Q: What surface does this 82-residue minibinder cover on its target, an EthD domain-containing protein from Pseudomonadota?

Target: MSKADFRQYYENNHRLLGEKYLTGYAAHYQRRYVCSNNTDTQYGIEPNFDVVMEIWFPDQTAMQEAMAALAQPTAQAEIIADEEQLFDRLKTVSFVVDEVASMLPTPCNSREAYE

Starting binder: QRIRLVFPQPNYAERGYSPERLALARRVLDEARAAYAAGRPFELDTTFEGADLTFRLVEEFGLPFLNLYEDGADRPVAKDLL

Structure prediction before any mutation:
């Protein structure tokens, strides 16, 4: 599947299933498509993935409850067929991330004060 | 604090289609899910496409992951959430 066809299928089909089953559980559900510049640089490193999908939860309990709901047979039966169109399950990587964020000043205020 | 599940996902078409690879994936996922539902450990060793594969059910953060190890490696090459 081309990168464009992959994105189109994901956003028109698989994303809808994700929204259906994550509504009420997740705070965010997002797909981060790589803005590849494979035409712009011969020295760039292409990643081993075409999208980074993320699901955000307020805490670990909310995550466990959401994933348990997704694991139910009726949810899995619907999701599996779509996943087999998009992903190599023997190459899939998933992990839990704890985010630590910097607090930065608003850029416009800093530049206005300077000028 | 926020907790995030992160899935770097490769396009299936670029990983090489094989009916045998899809059949292996379906089998190990079905068996691992059944073992997890029964509260039992799961590990499968097999040879596939010239590599020695180990599939292992690992619970992390209260979630069931199916780890895939190639050729006795210490780090998994795949980690699928069941």
């Amino acid at each position: 599947m081309s990168k464009a066809d992959f994105r189109q299928y994901y956003e028109n089909n698989h994303r809808l299933l994700g929204e259906k089953y994550l509504t009420g559980y997740a705070a965010h559900y997002q797909r981060r498509y790589v803005c590849s510049n494979n035409t712009d640089t011969q020295y760039g490193i292409e990643p081993n993935f075409d999208v980074v999908m993320e699901i955000w939860f307020p805490d670990q309990t909310a995550m466990q409850e959401a994933m348990a709901a997704l694991a139910q047979p009726t949810a899995q039966a619907e999701i599996i067929a779509d996943e087999e169109q998009l992903f190599d399950r023997l190459k899939t990587v998933s992990f839990v991330v704890d985010e630590v964020a910097s607090m930065l000043p608003t850029p416009c205020n800093s530049r206005e004060a300077y000028e | 604090q926020r907790i995030r599940l992160v899935f770097p996902q490769p396009n299936y078409a670029e990983r090489g289609y094989s009916p045998e690879r899809l059949a292996l994936a379906r089998r190990v996922l079905d068996e691992a899910r059944a073992a997890y539902a029964a509260g039992r450990p799961f590990e499968l060793d097999t040879t596939f496409e010239g590599a020695d594969l180990t599939f292992r059910l690992v619970e992390e953060f209260g979630l069931p992951f199916l780890n895939l190890y190639e050729d006795g490696a210490d780090r998994p090459v795949a980690k699928d959430l069941l």

A: It pairs with largely hydrophobic target strands and reaches the neighboring loops and helices. All structures and outcomes here are computed predictions, untested by experiment. Each round mutates the incumbent, the best binder so far.

Q: Binder Ile3 touches target Asp59, Gln60 and Met63, Tyr12 target Phe87 and Asp88, and Leu63 target Met63, Gln64 and Met67. Should Ile3Leu+Tyr12Phe+Leu63Trp keep, gain or lose binding?

A: It is likely to lose heavily. No reliable complex emerges, so no single mutation can be blamed.

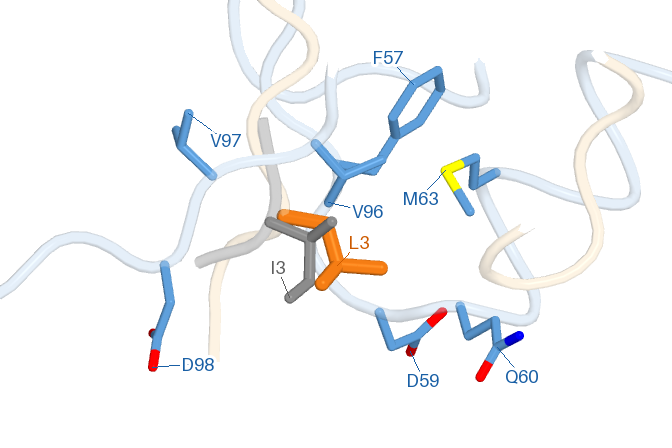
Ile3Leu (old side chain gray, new orange) beside target Phe57, Gln60 and Met63 (blue). The close-ups each come from a single predicted structure, whose polar contacts are dashed; the text follows the consensus of the predictions, so the two can differ.

Q: Val6 touches target Glu54, Phe95 and Val97, while Pro10 and Arg15 only graze the target. Is Val6Leu+Pro10Arg+Arg15Tyr a better binder?

A: Yes, it is predicted to be better and becomes the incumbent. Leu6 reaches target Val52, Arg10 lies against target Asn48 and Phe49, and Tyr15 makes no lasting contact. The new packing may help, though no mutation is isolated.

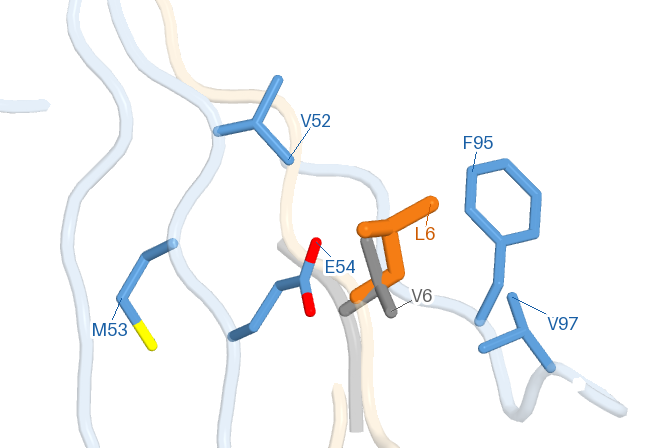
Val6Leu near target Val52, Glu54 and Val97.

Q: Leu5 rests against target Phe57 and Val96. Is Leu5Val beneficial?

A: No, it is predicted to be detrimental. The backbone hydrogen bond to target Ile55 survives, but both packing contacts go, probably because valine is too short.

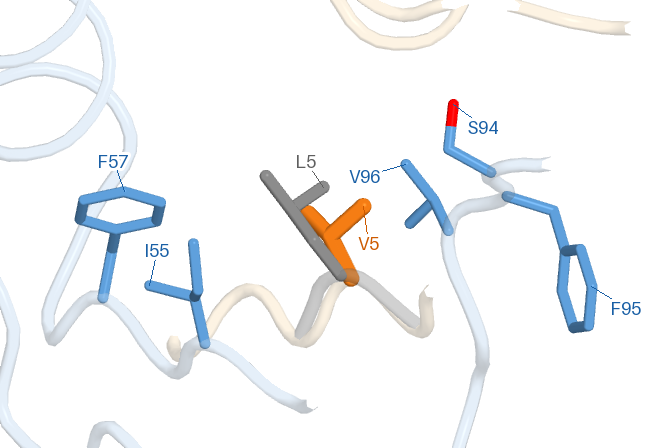
Leu5Val near target Ile55, Phe57 and Val96.

Q: Leu81 touches target Met67, and its backbone bonds to target Ser94. Does Leu81Glu keep binding?

A: A large loss is expected, with no dependable binding mode. A charge beside hydrophobic methionine is plausibly costly.

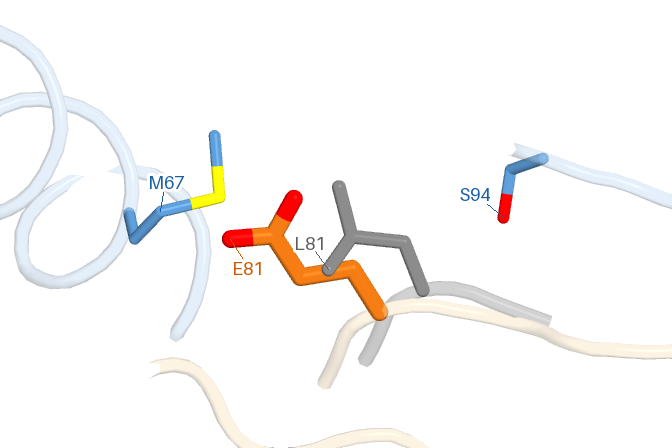
Leu81Glu, overlaid on the earlier pose, near target Met67 and Ser94.

Q: Lys79 bonds through its backbone to target Thr92 and Ser94. Does Lys79Met beat the incumbent?

A: No, it is modelled as a poorer binder. Those bonds persist, and although binder Leu29 loses target Ile80, the contacts offer no clear cause.

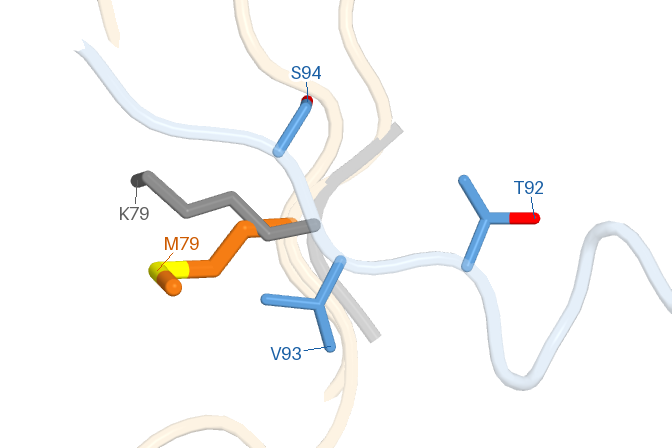
Lys79Met near target Thr92 and Ser94.

Q: Given Leu5's packing against target Phe57 and Val96, can Leu5Ile help?

A: No, it is predicted to hurt. Only the backbone bond to target Ile55 remains. Isoleucine matches leucine's size but branches nearer the backbone, suggesting that shape matters.

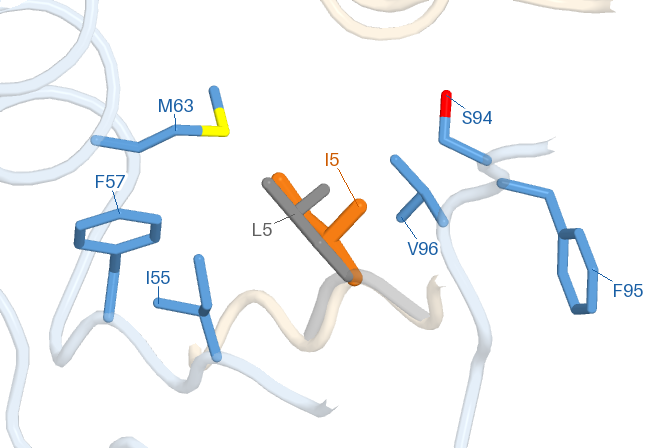
Leu5Ile near target Ile55, Phe57 and Val96.

Q: Phe7 touches target Met53, Ile55 and Ser94, Glu14 touches target Met1, and Lys79 pairs with target Thr92 and Ser94. Does Phe7Ile+Glu14Leu+Lys79Leu gain or lose binding?

A: It likely loses a great deal and cannot be placed confidently. Removing the ring may contribute, as may replacing Lys79 again.

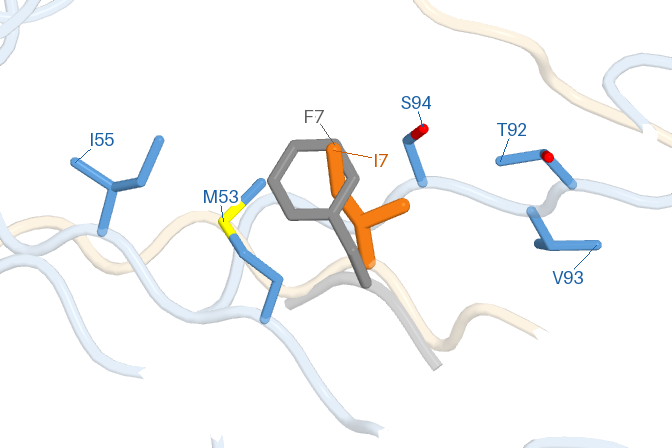
Phe7Ile near target Met53, Ile55 and Ser94.

Q: Pro8, in the first strand, touches target Phe49, Val93 and Phe95. Is Pro8Gln better?

A: Yes, it is the better binder in prediction and is carried forward. Gln8 still touches target Phe49 and Phe95 and adds a backbone bond to target Val93, while binder Arg10 gains one to target Asp88. Proline lacks a backbone NH, so replacing it probably completes the strand pairing.

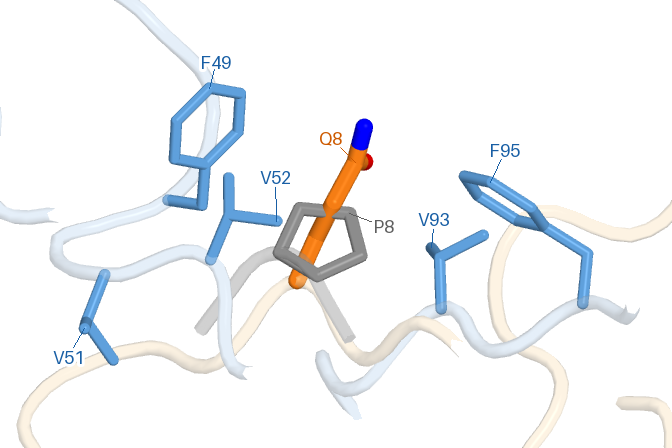
Pro8Gln near target Phe49, Val93 and Phe95.

Q: Besides those Gln8 contacts, Arg26 forms a salt bridge with target Glu84, and Phe55 touches target Leu90. Is Gln8Tyr+Arg26Lys+Phe55Trp beneficial?

A: No, it is computed to be highly detrimental, leaving no trustworthy pose. The larger rings might crowd the interface.

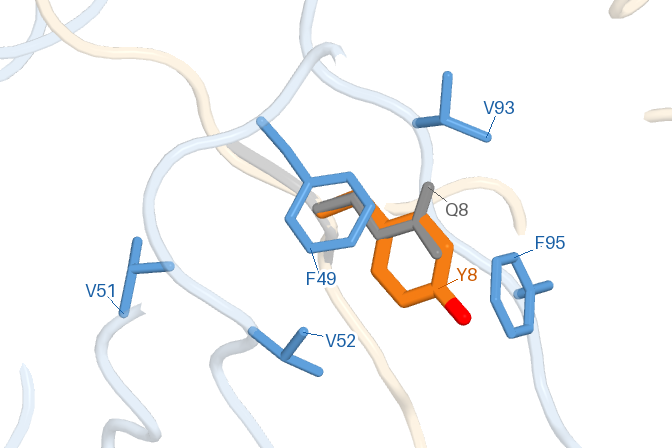
Gln8Tyr near target Phe49, Val93 and Phe95.

Q: Asp80 forms a salt bridge with target Arg89 and touches target Thr92. Does Asp80Lys keep binding?

A: It is likely to keep it, and the incumbent stays. Lys80 bridges to target Glu83 instead, perhaps an even trade.

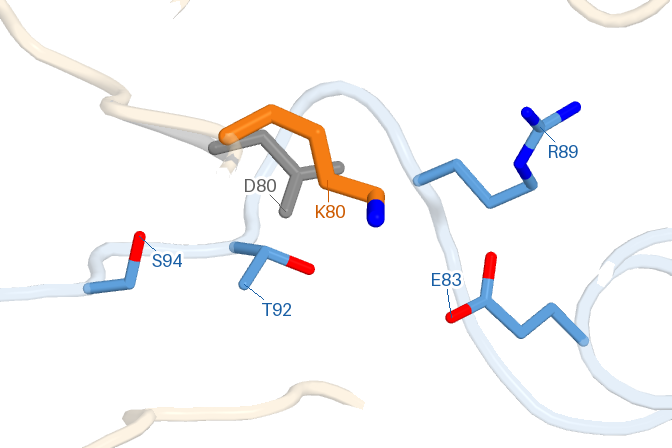
Asp80Lys near target Glu83, Arg89 and Thr92.

Q: Phe55 leans on target Leu90. Is Phe55Met a better binder?

A: No, they are predicted to be on par, so Phe55 stays. Methionine loses that contact, but binder Leu68 picks it up, possibly compensating.

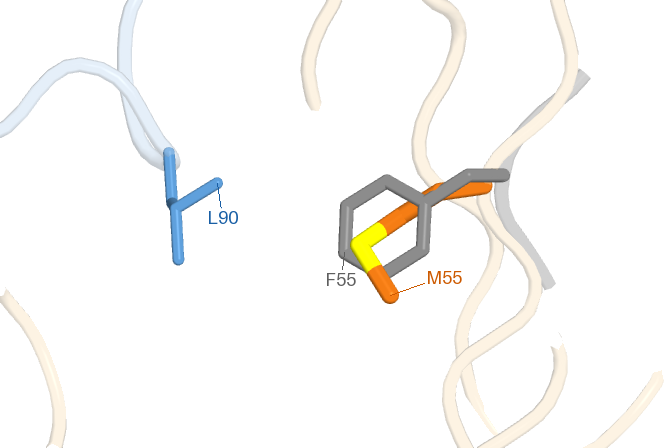
Phe55Met near target Leu90.

Q: Terminal Leu82 has no stable target contact. Is Leu82Gln helpful?

A: No, it is modelled as inconsequential and is not kept. Glutamine merely brushes target Gln76, probably too peripheral to matter.

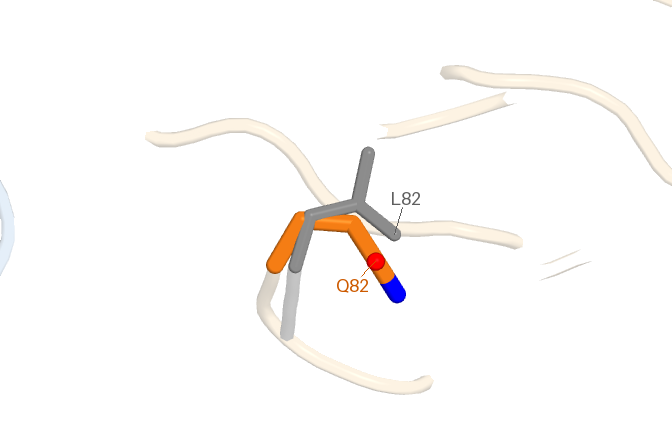
Leu82Gln, with no target residue close enough to show.

Q: Leu6 touches target Val52, Glu54, Phe95 and Val97, Ala13 target Met1, and Leu81 target Met67. Does Leu6Phe+Ala13Leu+Leu81Tyr keep, gain or lose binding?

A: It is likely to lose binding. Those contacts persist and Tyr81 adds a backbone bond to target Arg89, while binder Arg10 loses target Phe49. This leaves the decline largely unexplained.

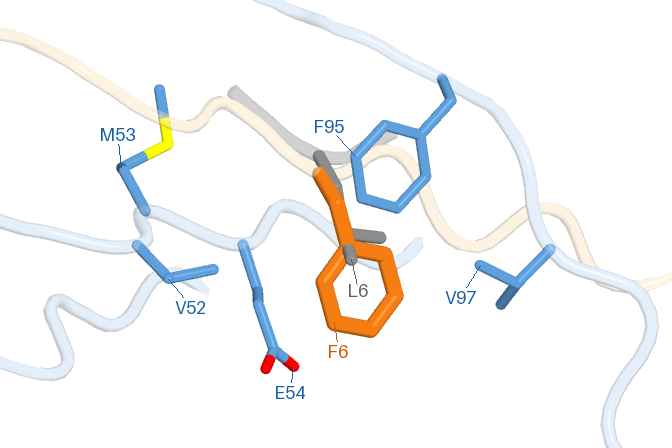
Leu6Phe near target Val52, Phe95 and Val97.

Q: Gln8 touches target Phe49 and Phe95, Tyr17 target Asp88, and Ala78 target Lys91. Is Gln8Val+Tyr17Leu+Ala78Glu better than the incumbent?

A: No, it is predicted to be far poorer. Val8 preserves its contacts and Glu78 bridges to target Lys91, but Leu17 scarcely reaches target Asp88. Binder Leu22 and Arg26 stop packing against target Glu84, and Lys79 unpairs from target Thr92. These losses may outweigh the new salt bridge.

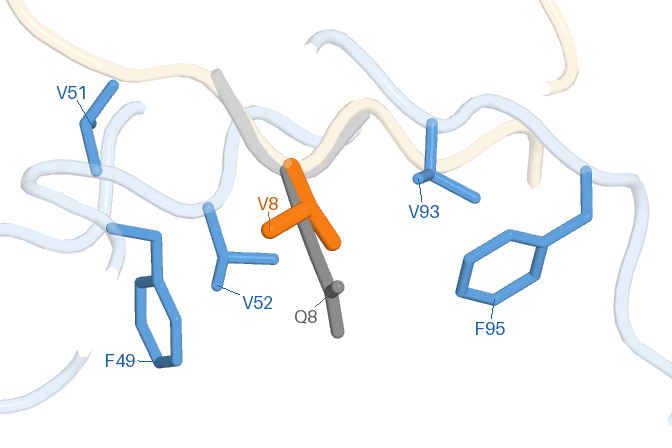
Gln8Val near target Phe49, Val93 and Phe95.

Q: Leu5 pairs with target Ile55, Arg21 bridges to target Asp88, and Phe55 touches target Leu90. Is Leu5Lys+Arg21Glu+Phe55Tyr beneficial?

A: No, it is expected to be very harmful, and no convincing complex forms. Lysine in hydrophobic surroundings and glutamate facing an aspartate are both suspects.

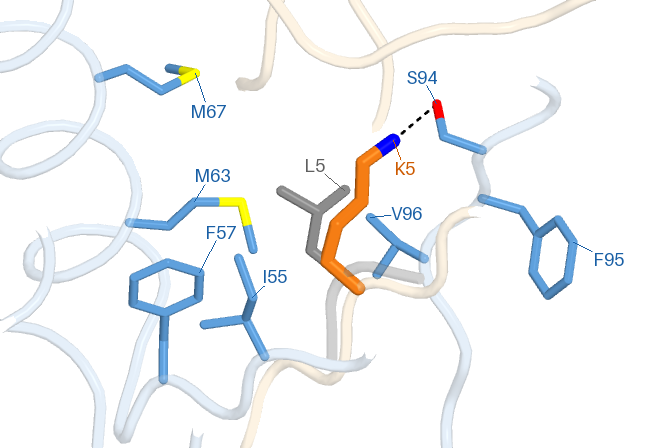
Leu5Lys near target Ile55, Phe57 and Met67.

Q: Leu6 sits against target Val52, Phe95 and Val97, Arg10 against target Asn48, Phe49 and Lys91, and Ala25 against target Leu90. Does Leu6Ala+Arg10Met+Ala25Lys keep binding?

A: It is likely to lose severely, and its placement is uncertain. Ala6 could leave a hollow, and Lys25 could crowd target Leu90.

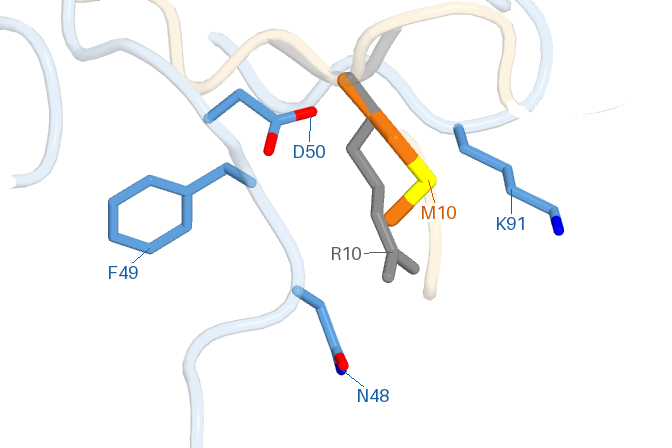
Arg10Met near target Asn48, Phe49 and Lys91.

Q: Leu6 covers that same patch, Phe7 touches target Met53 and Ser94, and Gln9 hydrogen-bonds to target Tyr10. Is Leu6Lys+Phe7His+Gln9Ala a better binder?

A: No, it is modelled as much poorer. Their backbone pairing holds and Lys6 bridges to target Glu54, but it loses target Val52. His7 trades target Ser94 for Phe87 and Thr92, and Ala9 cannot bond to target Tyr10. Pairing alone appears insufficient.

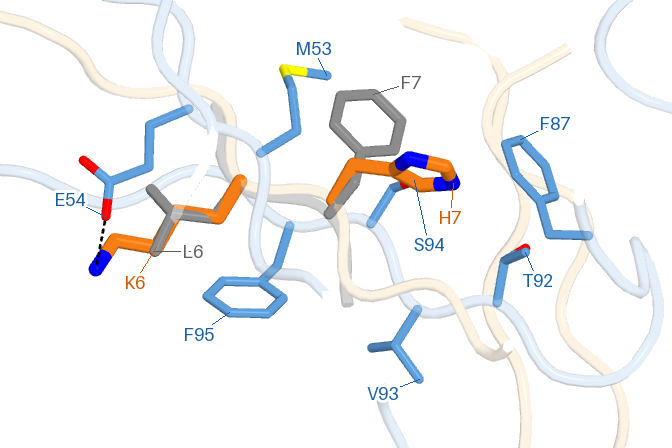
Leu6Lys+Phe7His near target Met53, Glu54 and Phe95.

Q: Leu29, on the binder's helix, touches target Arg89. Is Leu29His beneficial?

A: Yes, it is predicted to be beneficial and joins the incumbent. His29 retains that contact, binder Phe61 gains packing against target Gln60, and binder Asp80 loses its salt bridge. A polar ring may suit arginine better, though the contacts do not settle it.

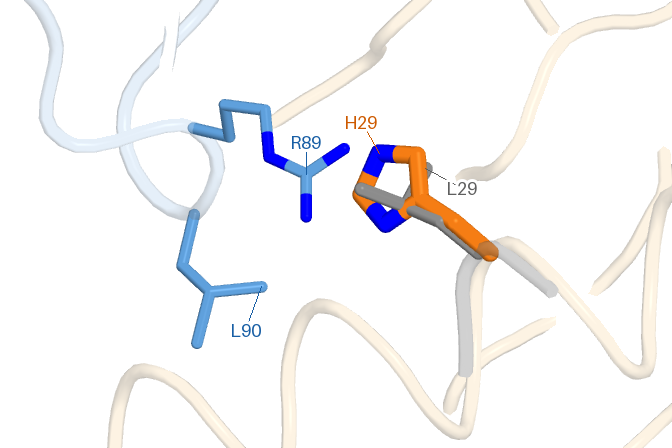
Leu29His near target Arg89 and Leu90.

Q: Leu5 now touches target Phe57 and Met67. Does Leu5Ala keep, gain or lose binding?

A: It is likely to lose binding. Its backbone stays paired with target Ile55, but both packing contacts vanish, presumably beyond a methyl group's reach.

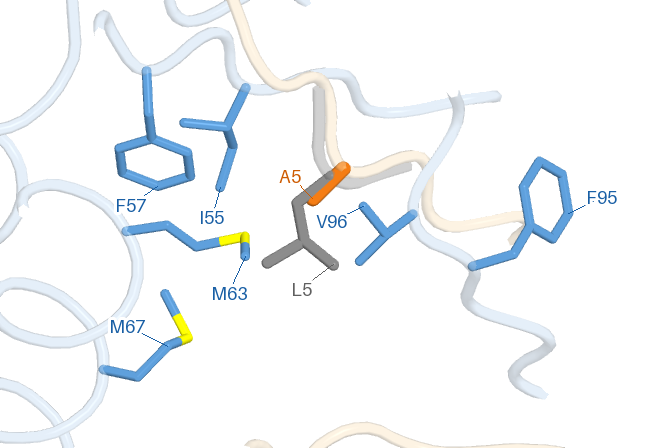
Leu5Ala near target Ile55, Phe57 and Met67.

Q: Which design is best overall?

A: The one carrying Val6Leu+Pro8Gln+Pro10Arg+Arg15Tyr+Leu29His. It is predicted to be far better than the start, with a confidently modelled interface.

Final binder: QRIRLLFQQRNYAEYGYSPERLALARRVHDEARAAYAAGRPFELDTTFEGADLTFRLVEEFGLPFLNLYEDGADRPVAKDLL

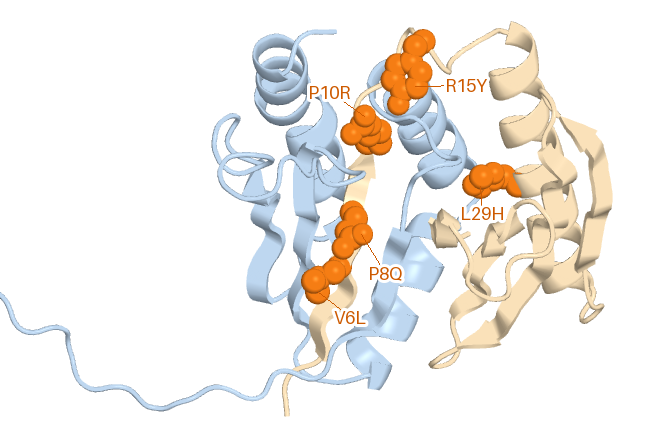
The final complex, target pale blue and binder pale orange, with side chains changed from the start as orange spheres.

Q: What does this target want from a binder?

A: The predictions favor a first strand, binder positions 3 to 10, that combines backbone pairing with well-fitted side chains. They prefer leucine at 5 over valine, isoleucine or alanine, and glutamine, with its backbone NH, over proline at 8. Hydrophobic Leu6, aromatic Phe7, hydrogen-bonding Gln9 and long, polar Arg10 also look favorable, though only from combined mutations.

On the binder's last strand, they favor lysine at 79 and hydrophobic Leu81 against target Met67. On its helix, they favor histidine at 29, and the best design retains Arg21 and Arg26 opposite target Asp88 and Glu84. Binder positions 55, 80 and 82 tolerate the substitutions tried.

The predictions argue against shortening Leu5, placing charges against hydrophobic patches, or accepting a new salt bridge at the cost of packing and hydrogen bonds.